# Designing a minibinder for a bacterial 2Fe-2S ferredoxin-type protein

The starting design is a 78-residue minibinder that rests a helix and two strands against its target, a bacterial 2Fe-2S ferredoxin-type domain-containing protein. All structures and binding outcomes here are computed predictions, not laboratory measurements.

Target: MNVNTQLSDISIVVNGECKNATISHRDLLIDVLRNEFGLTGTKRSCDAEVCGACTVLVDGKPVSSCSTLAMECEGASVQTIESAKNDEVMSAIQTAFVKHGALQCGFCTPGMIVAIRALLTRHSAPTVEQIKHYLHGNICRCTGYQKIIEAVQDTARTLNENS

Starting design: QSYHSSNYIEVEKEEDFYSIYMYINGSVYEFEVPKDKLDELANLIMSYYYSEDYDKMLEVAKEFFKDNSLSDPKELNQ

Predicted starting complex, target first:
């Protein structure tokens, strides 16, 4: 008997657009984002060592979409890496990552950029220690901290100069 | 013959430009992008990079270079 597979209609604002899906109560946010909405920039975990690849923002707060139920996001605002087209801060972070060579395989990069987006909302001029703390769960083995730190500092300077 | 197939980007900062190396399906493409065009190129290609649409990423990067009268990318043998 499939009583736990009852479907519900939900509405989520994703990257500034209202999106609707028919989901079960067990559907994970990452699967709805990737499979229902086609937003494949949010990656599943890259291995047993935590890299934060599935990080998205729910109402401005970083969450692991691979452990968040889609039902929990009804009426919420979700932001993924694809919002870089619509979010000036996210776009600036993305450009700084390219500029400083802070990416390689790209698997963990989306989660890192999204986490940094939240960091810069909370701390407009973050210290190195605040950067390292925020990225604790998002460090990819392909990319070292130093280039990522430089990219974040450059982004913060740029945004503060333009404000 | 040793075959390594991984898809990623490396970036090197040069004196007058950035070298963007795209490793796609065993091929390497070098794009020499002027510093004043980096933001535009990044905004164009990175959505395809995140979605793992590497063929499209390469296509749009090549179109960008043509549209801006930049030198064709170099295909490096690996």
């Amino acid at each position: 008997m499939n009583v736990n597979t009852q479907l519900s209609d939900i509405s989520i604002v994703v990257n500034g657009e209202c999106k609707n899906a028919t989901i079960s109560h067990r559907d994970l946010l990452i699967d709805v984002l990737r499979n229902e909405f086609g937003l494949t920039g949010t990656k599943r975990s890259c291995d047993a060592e935590v890299c934060g690849a599935c990080t998205v923002l729910v109402d401005g707060k970083p969450v692991s979409s691979c452990s968040t139920l889609a039902m929990e996001c009804e009426g919420a605002s979700v932001q993924t890496i694809e919002s870089a087209k619509n979010d000036e801060v996210m776009s600036a972070i993305q450009t700084a990552f390219v500029k400083h060579g802070a990416l390689q395989c790209g698997f963990c990069t989306p989660g890192m950029i999204v986490a940094i987006r939240a960091l810069l909302t909370r701390h407009s001029a973050p210290t190195v220690e605040q950067i390292k703390h925020y990225l604790h769960g998002n460090i990819c083995r392909c990319t070292g901290y130093q280039k990522i730190i430089e990219a974040v500092q450059d982004t913060a300077r740029t945004l503060n100069e333009n404000s | 013959q040793s075959y390594h197939s991984s898809n990623y980007i490396e970036v090197e900062k040069e004196e007058d430009f950035y070298s963007i190396y795209m490793y796609i399906n065993g091929s390497v493409y070098e794009f020499e992008v002027p510093k004043d065009k980096l933001d535009e190129l990044a905004n164009l290609i990175m959505s395809y990079y995140y979605s793992e649409d590497y063929d499209k990423m390469l296509e749009v990067a090549k179109e960008f270079f043509k549209d801006n009268s930049l030198s064709d990318p170099k295909e490096l043998n690996q």

On the binder's strands, Ile9 lies against target Leu103, Val11 against target Val98 and Gly101, and Tyr18 against target Lys99. On its helix, Ala42 and Met46 cover target Val98, Asn43 hydrogen-bonds to target Ser91 and Gln94, Tyr49 meets target Leu103, and Tyr50 sits among target Ile81, Gln94 and Pro110.

Each round alters the best design so far, called the parent. Residues are the binder's unless marked as the target's.

## Round 1

Q: What does Leu38Phe/Asp39Arg/Asn43Thr/Tyr50Arg do on the helix?

A: It causes a large predicted loss, and the binder can no longer be placed reliably. Threonine may be too short for Asn43's hydrogen bonds, and arginine may fit poorly in Tyr50's partly nonpolar site, but no single change can be blamed.

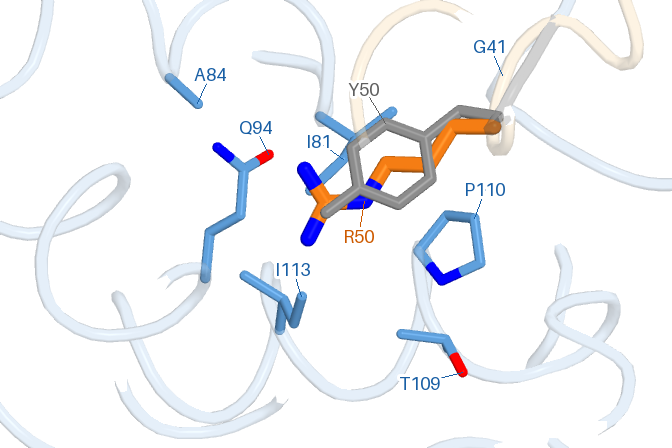
Tyr50Arg overlaid on the parent's pose, with the old side chain gray, the new one orange, and target residues including Ile81, Gln94 and Pro110 blue. In every panel, a dashed line is a polar contact in that particular model; the text follows the consensus of the predictions, so the two can differ.

## Round 2

Q: How does Ser51Gln fare at the helix's end?

A: Predicted binding is essentially unchanged, so the parent stays. Serine only grazes target Thr40 and Lys43, whereas the longer glutamine rests on target Thr40 and hydrogen-bonds to it. That bond may merely replace one with water.

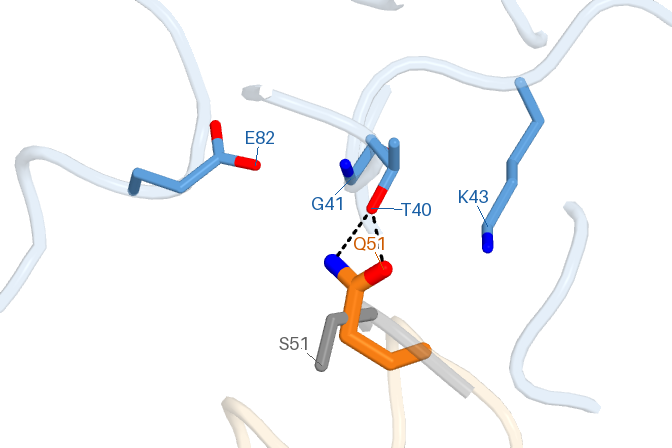
Ser51Gln beside target Thr40 and Lys43.

## Round 3

Q: What follows from Val11Ala on the first strand?

A: A predicted gain, making this the new parent. Alanine gives up valine's close contact with target Val98 and Gly101. Meanwhile, Ile9 gains a backbone hydrogen bond with target Leu103, Glu10 bonds to target Gln104, and Ala42 meets target Thr95, although Tyr49 loses its bond to target Gln104. A smaller side chain probably lets the strand settle closer.

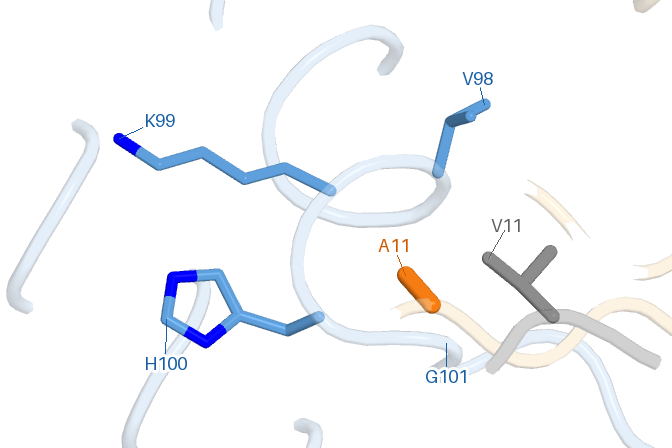
Val11Ala beside target Val98, Lys99, His100 and Gly101.

## Round 4

Q: What about Ser5Glu/Ala11Ser/Asp39Pro/Ala42Val?

A: The set is predicted to be neutral and is not kept. Ser11 bonds to the backbone of target Lys99, the larger Val42 reaches target Gln94, and Pro39 leans on target Thr95 where aspartate made a hydrogen bond. Ile9, Glu10 and Asn43 each lose a hydrogen bond, so gains and losses may cancel.

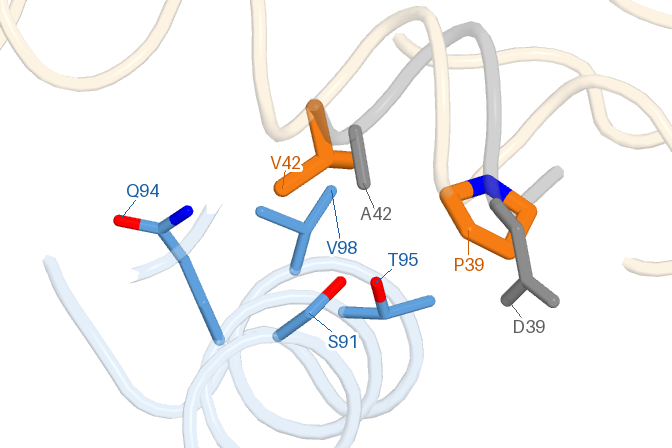
Ala42Val and Asp39Pro facing target Gln94, Thr95 and Val98.

## Round 5

Q: How does Ser5His/Ile9Leu/Met46Tyr/Tyr50Ile compare with the parent?

A: It is a far poorer predicted binder, with no dependable bound arrangement. In the parent, Met46 touches target Gln94, Val98 and Leu103, and Tyr50 makes a hydrogen bond to target Gln94 that isoleucine's side chain cannot. Reshaping both plausibly disrupts the interface's center, though the changes are not separated.

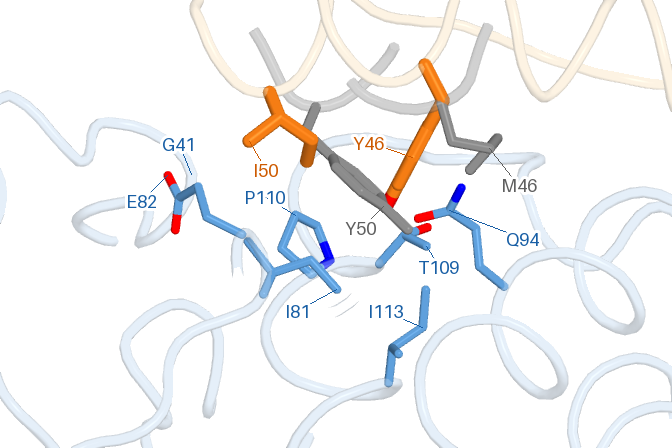
Tyr50Ile and Met46Tyr with target Ile81, Gln94 and Pro110.

## Round 6

Q: Where does Tyr3Glu/Ile9Met/Tyr50Asn/Ser51Thr lead?

A: Predicted binding is about the same, and the parent remains. Asn50 still touches target Ile81 and Pro110 and hydrogen-bonds to target Gln94, suggesting that an amide can do part of tyrosine's job. Met9 stays against target Leu103 without the backbone bond, while Asn43 gains a bond to target Thr95.

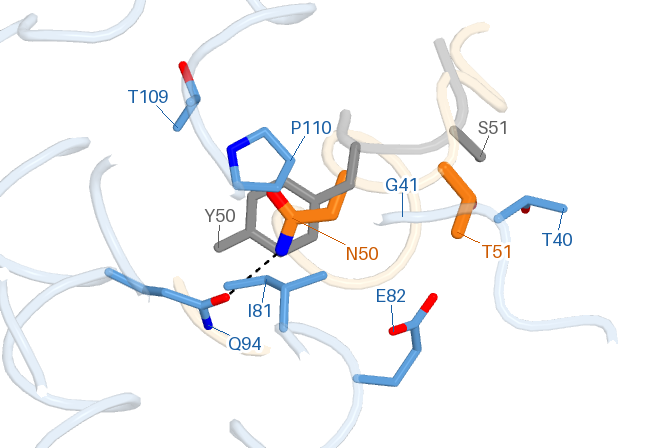
Tyr50Asn and Ser51Thr near target Thr40, Ile81, Gln94 and Pro110.

## Round 7

Q: What happens with Ile20Leu on the second strand?

A: Predicted binding is reduced, and the variant is dropped. Both isomers only brush target Val98, so direct contact does not explain this. Elsewhere, Ile9 and Glu10 lose their hydrogen bonds and Tyr50 leaves target Ile113, hinting at a shift in how the binder sits.

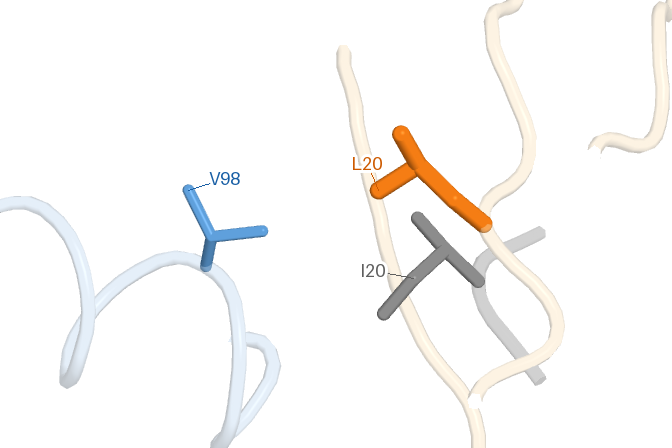
Ile20Leu near target Val98.

## Round 8

Q: What comes of Tyr8Val/Leu38Asn/Asp39His/Asn43Gln?

A: By the model, this variant is much less likely to bind, and its placement is uncertain. The parent's Tyr8 touches target Gln104, Leu38 covers target Thr95 and Lys99, and Asp39 and Asn43 supply hydrogen bonds. Making position 38 polar or lengthening position 43 could spoil that fit, but neither is tested alone.

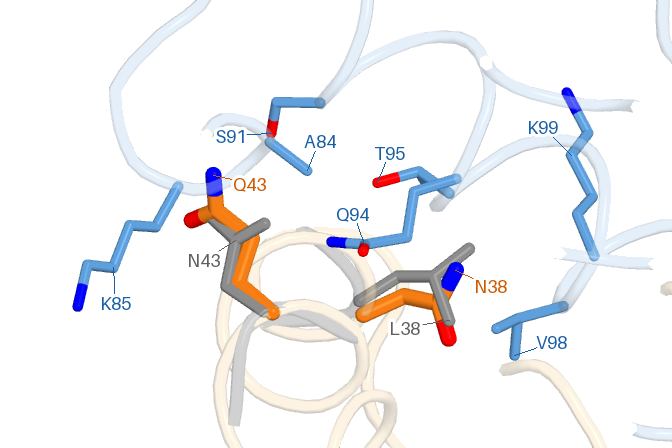
Asn43Gln and Leu38Asn overlaid on the parent's pose, with target Ser91, Gln94, Thr95 and Lys99.

## Round 9

Q: How does the second strand take Tyr18Arg?

A: The change is predicted to be strongly deleterious. Arginine still lies against target Lys99, but replaces an aromatic ring with a positive charge beside another positive charge, so repulsion is a likely cause. The hydrogen bonds from Ile9 and Glu10 also disappear.

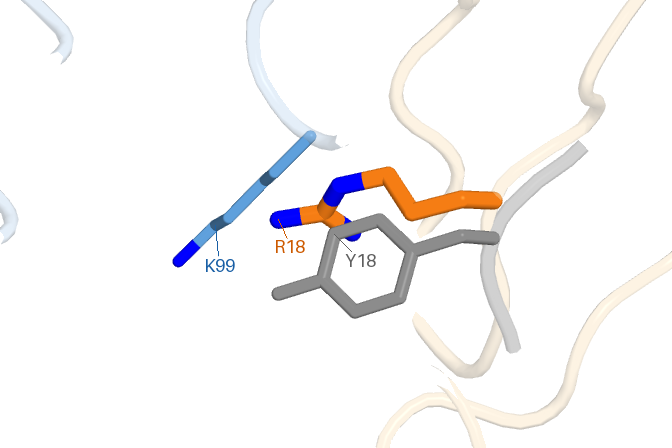
Tyr18Arg beside target Lys99.

## Round 10

Q: What is the effect of Ile20Leu/Asp39Ala/Ala42Val/Ser51Glu?

A: Predicted binding is improved, and this becomes the parent. Glu51 hydrogen-bonds to target Thr40 and forms a salt bridge with target Lys43, which round 2's uncharged glutamine could not. Val42 reaches target Gln94, Ala39 gives up the bond to target Thr95, and Leu20 remains peripheral. Ala11 gains a backbone bond with target Val98 as Ile9 and Glu10 lose their hydrogen bonds.

The salt bridge is an attractive explanation, but credit belongs to the whole set, which includes a change that was unfavorable alone.

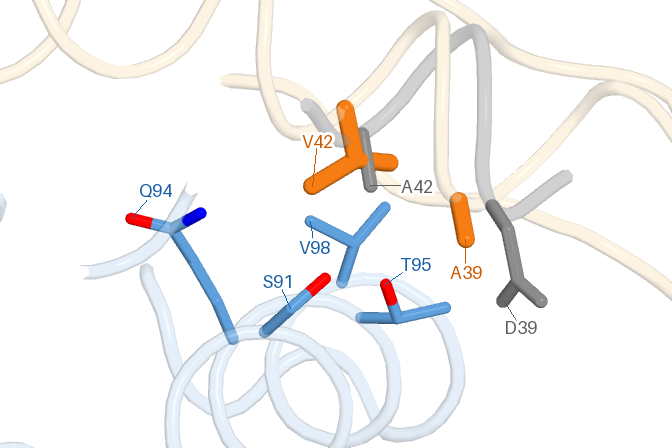
Ala42Val and Asp39Ala facing target Gln94, Thr95 and Val98.

## Round 11

Q: What does Tyr49Met do on the helix?

A: It brings a predicted loss. Methionine keeps contact with target Leu103, but lacks tyrosine's hydrogen bond to that residue's backbone and its contact with target Gly106. Both the ring and its hydroxyl may therefore contribute.

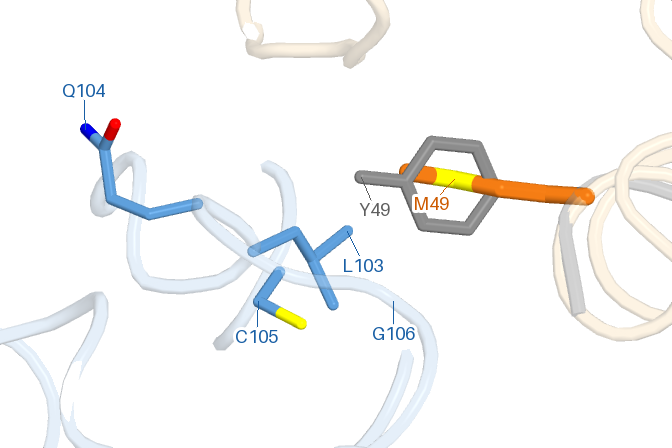
Tyr49Met beside target Leu103, Gln104, Cys105 and Gly106.

## Round 12

Q: And Tyr3Phe, in the N-terminal loop?

A: This is predicted to be neutral, so tyrosine stays. It only skims target Gln104 and Cys142, and phenylalanine makes no lasting contact, so there is apparently little to lose.

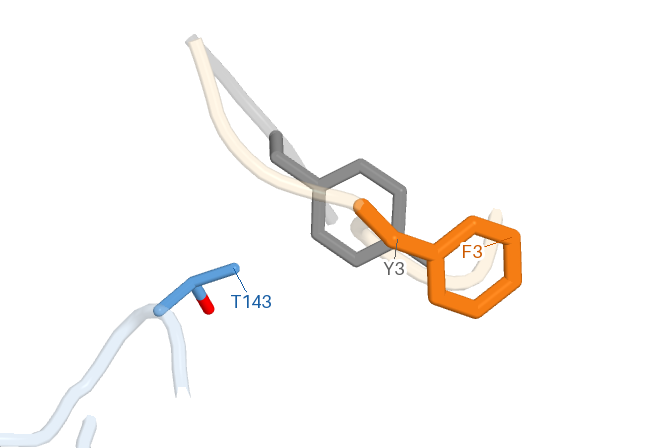
Tyr3Phe with target Thr143, the parent overlaid on the variant's pose.

## Round 13

Q: How does His4Asn/Ala11Gly/Ala39Lys/Met46Leu turn out?

A: Predicted binding is sharply reduced. Asn4 loses histidine's contact with target Gln104, and Asn43 leaves target Lys85. Yet Gly11 keeps the backbone bond, Lys39 pairs with target Glu88, and Leu46 adds target Val98 to methionine's contacts. Glycine may loosen the strand, but the contacts do not explain so large a drop.

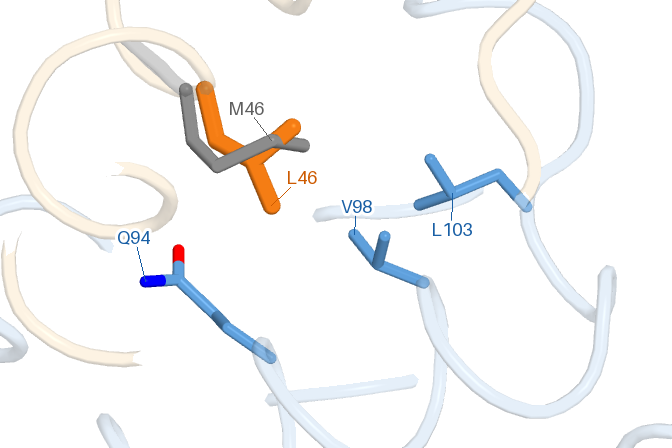
Met46Leu among target Gln94, Val98 and Leu103.

## Round 14

Q: What results from Ser27Thr on the third strand?

A: Predicted binding is effectively unchanged, and the parent stands. Neither residue holds a contact with the target, so the extra methyl group presumably has nothing to engage.

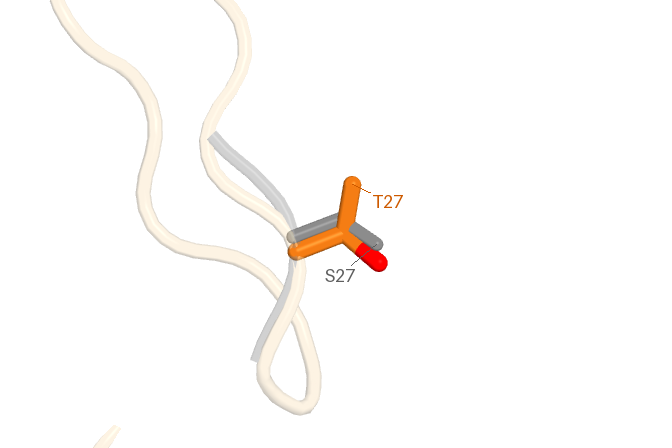
Ser27Thr, with no target residue near enough to draw.

## Round 15

Q: How does Met46Tyr fare alone?

A: It gives a large predicted loss. Tyr46 touches target Gln94, Val98 and Leu103 and adds a hydrogen bond to the backbone of target Gln94. However, Tyr50 no longer packs against that glutamine, and Asn43 leaves target Lys85. The rigid ring probably crowds neighbors that flexible methionine accommodates.

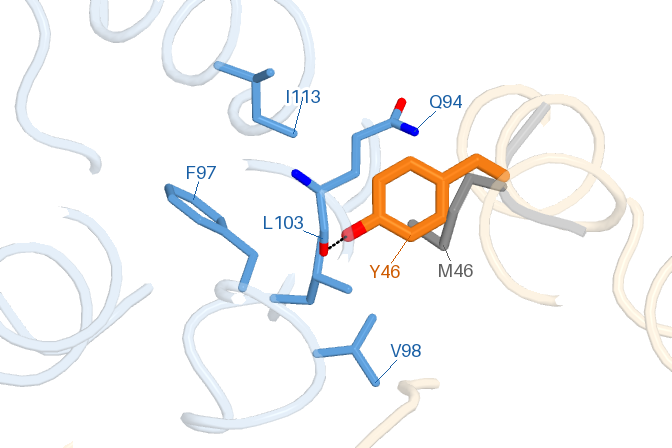
Met46Tyr among target Gln94, Phe97, Val98 and Leu103.

## What the predictions favor

The best design comes from round 10 and carries Val11Ala/Ile20Leu/Asp39Ala/Ala42Val/Ser51Glu. It is a far better predicted binder than the start, with a confidently modelled interface.

Final design: QSYHSSNYIEAEKEEDFYSLYMYINGSVYEFEVPKDKLAELVNLIMSYYYEEDYDKMLEVAKEFFKDNSLSDPKELNQ

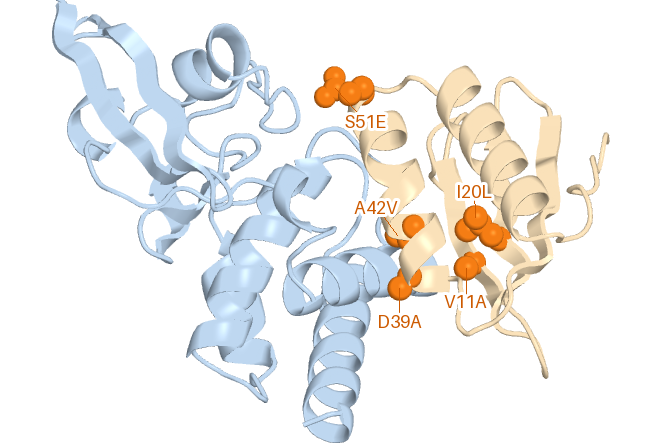
The final complex, with the target pale blue, the binder pale orange, and side chains that differ from the start as orange spheres.

The predictions favor moderately sized nonpolar side chains over target Val98, Lys99 and Leu103, here Ile9, Leu38, Val42 and Met46. Position 11 does best with small alanine, the only change shown to help alone.

Around this patch, they favor tyrosine at position 18 beside target Lys99 and at position 49 beside target Leu103. Asn43 and Tyr50 supply hydrogen bonds to target Gln94, with asparagine tolerated at position 50 in one combination. Glu51 complements target Lys43, although its benefit is not isolated.

They disfavor arginine at position 18, methionine at 49, tyrosine at 46, and the tested combinations that replace Leu38 and Asn43 together. An added contact is no guarantee of a predicted gain, especially when neighboring residues lose theirs.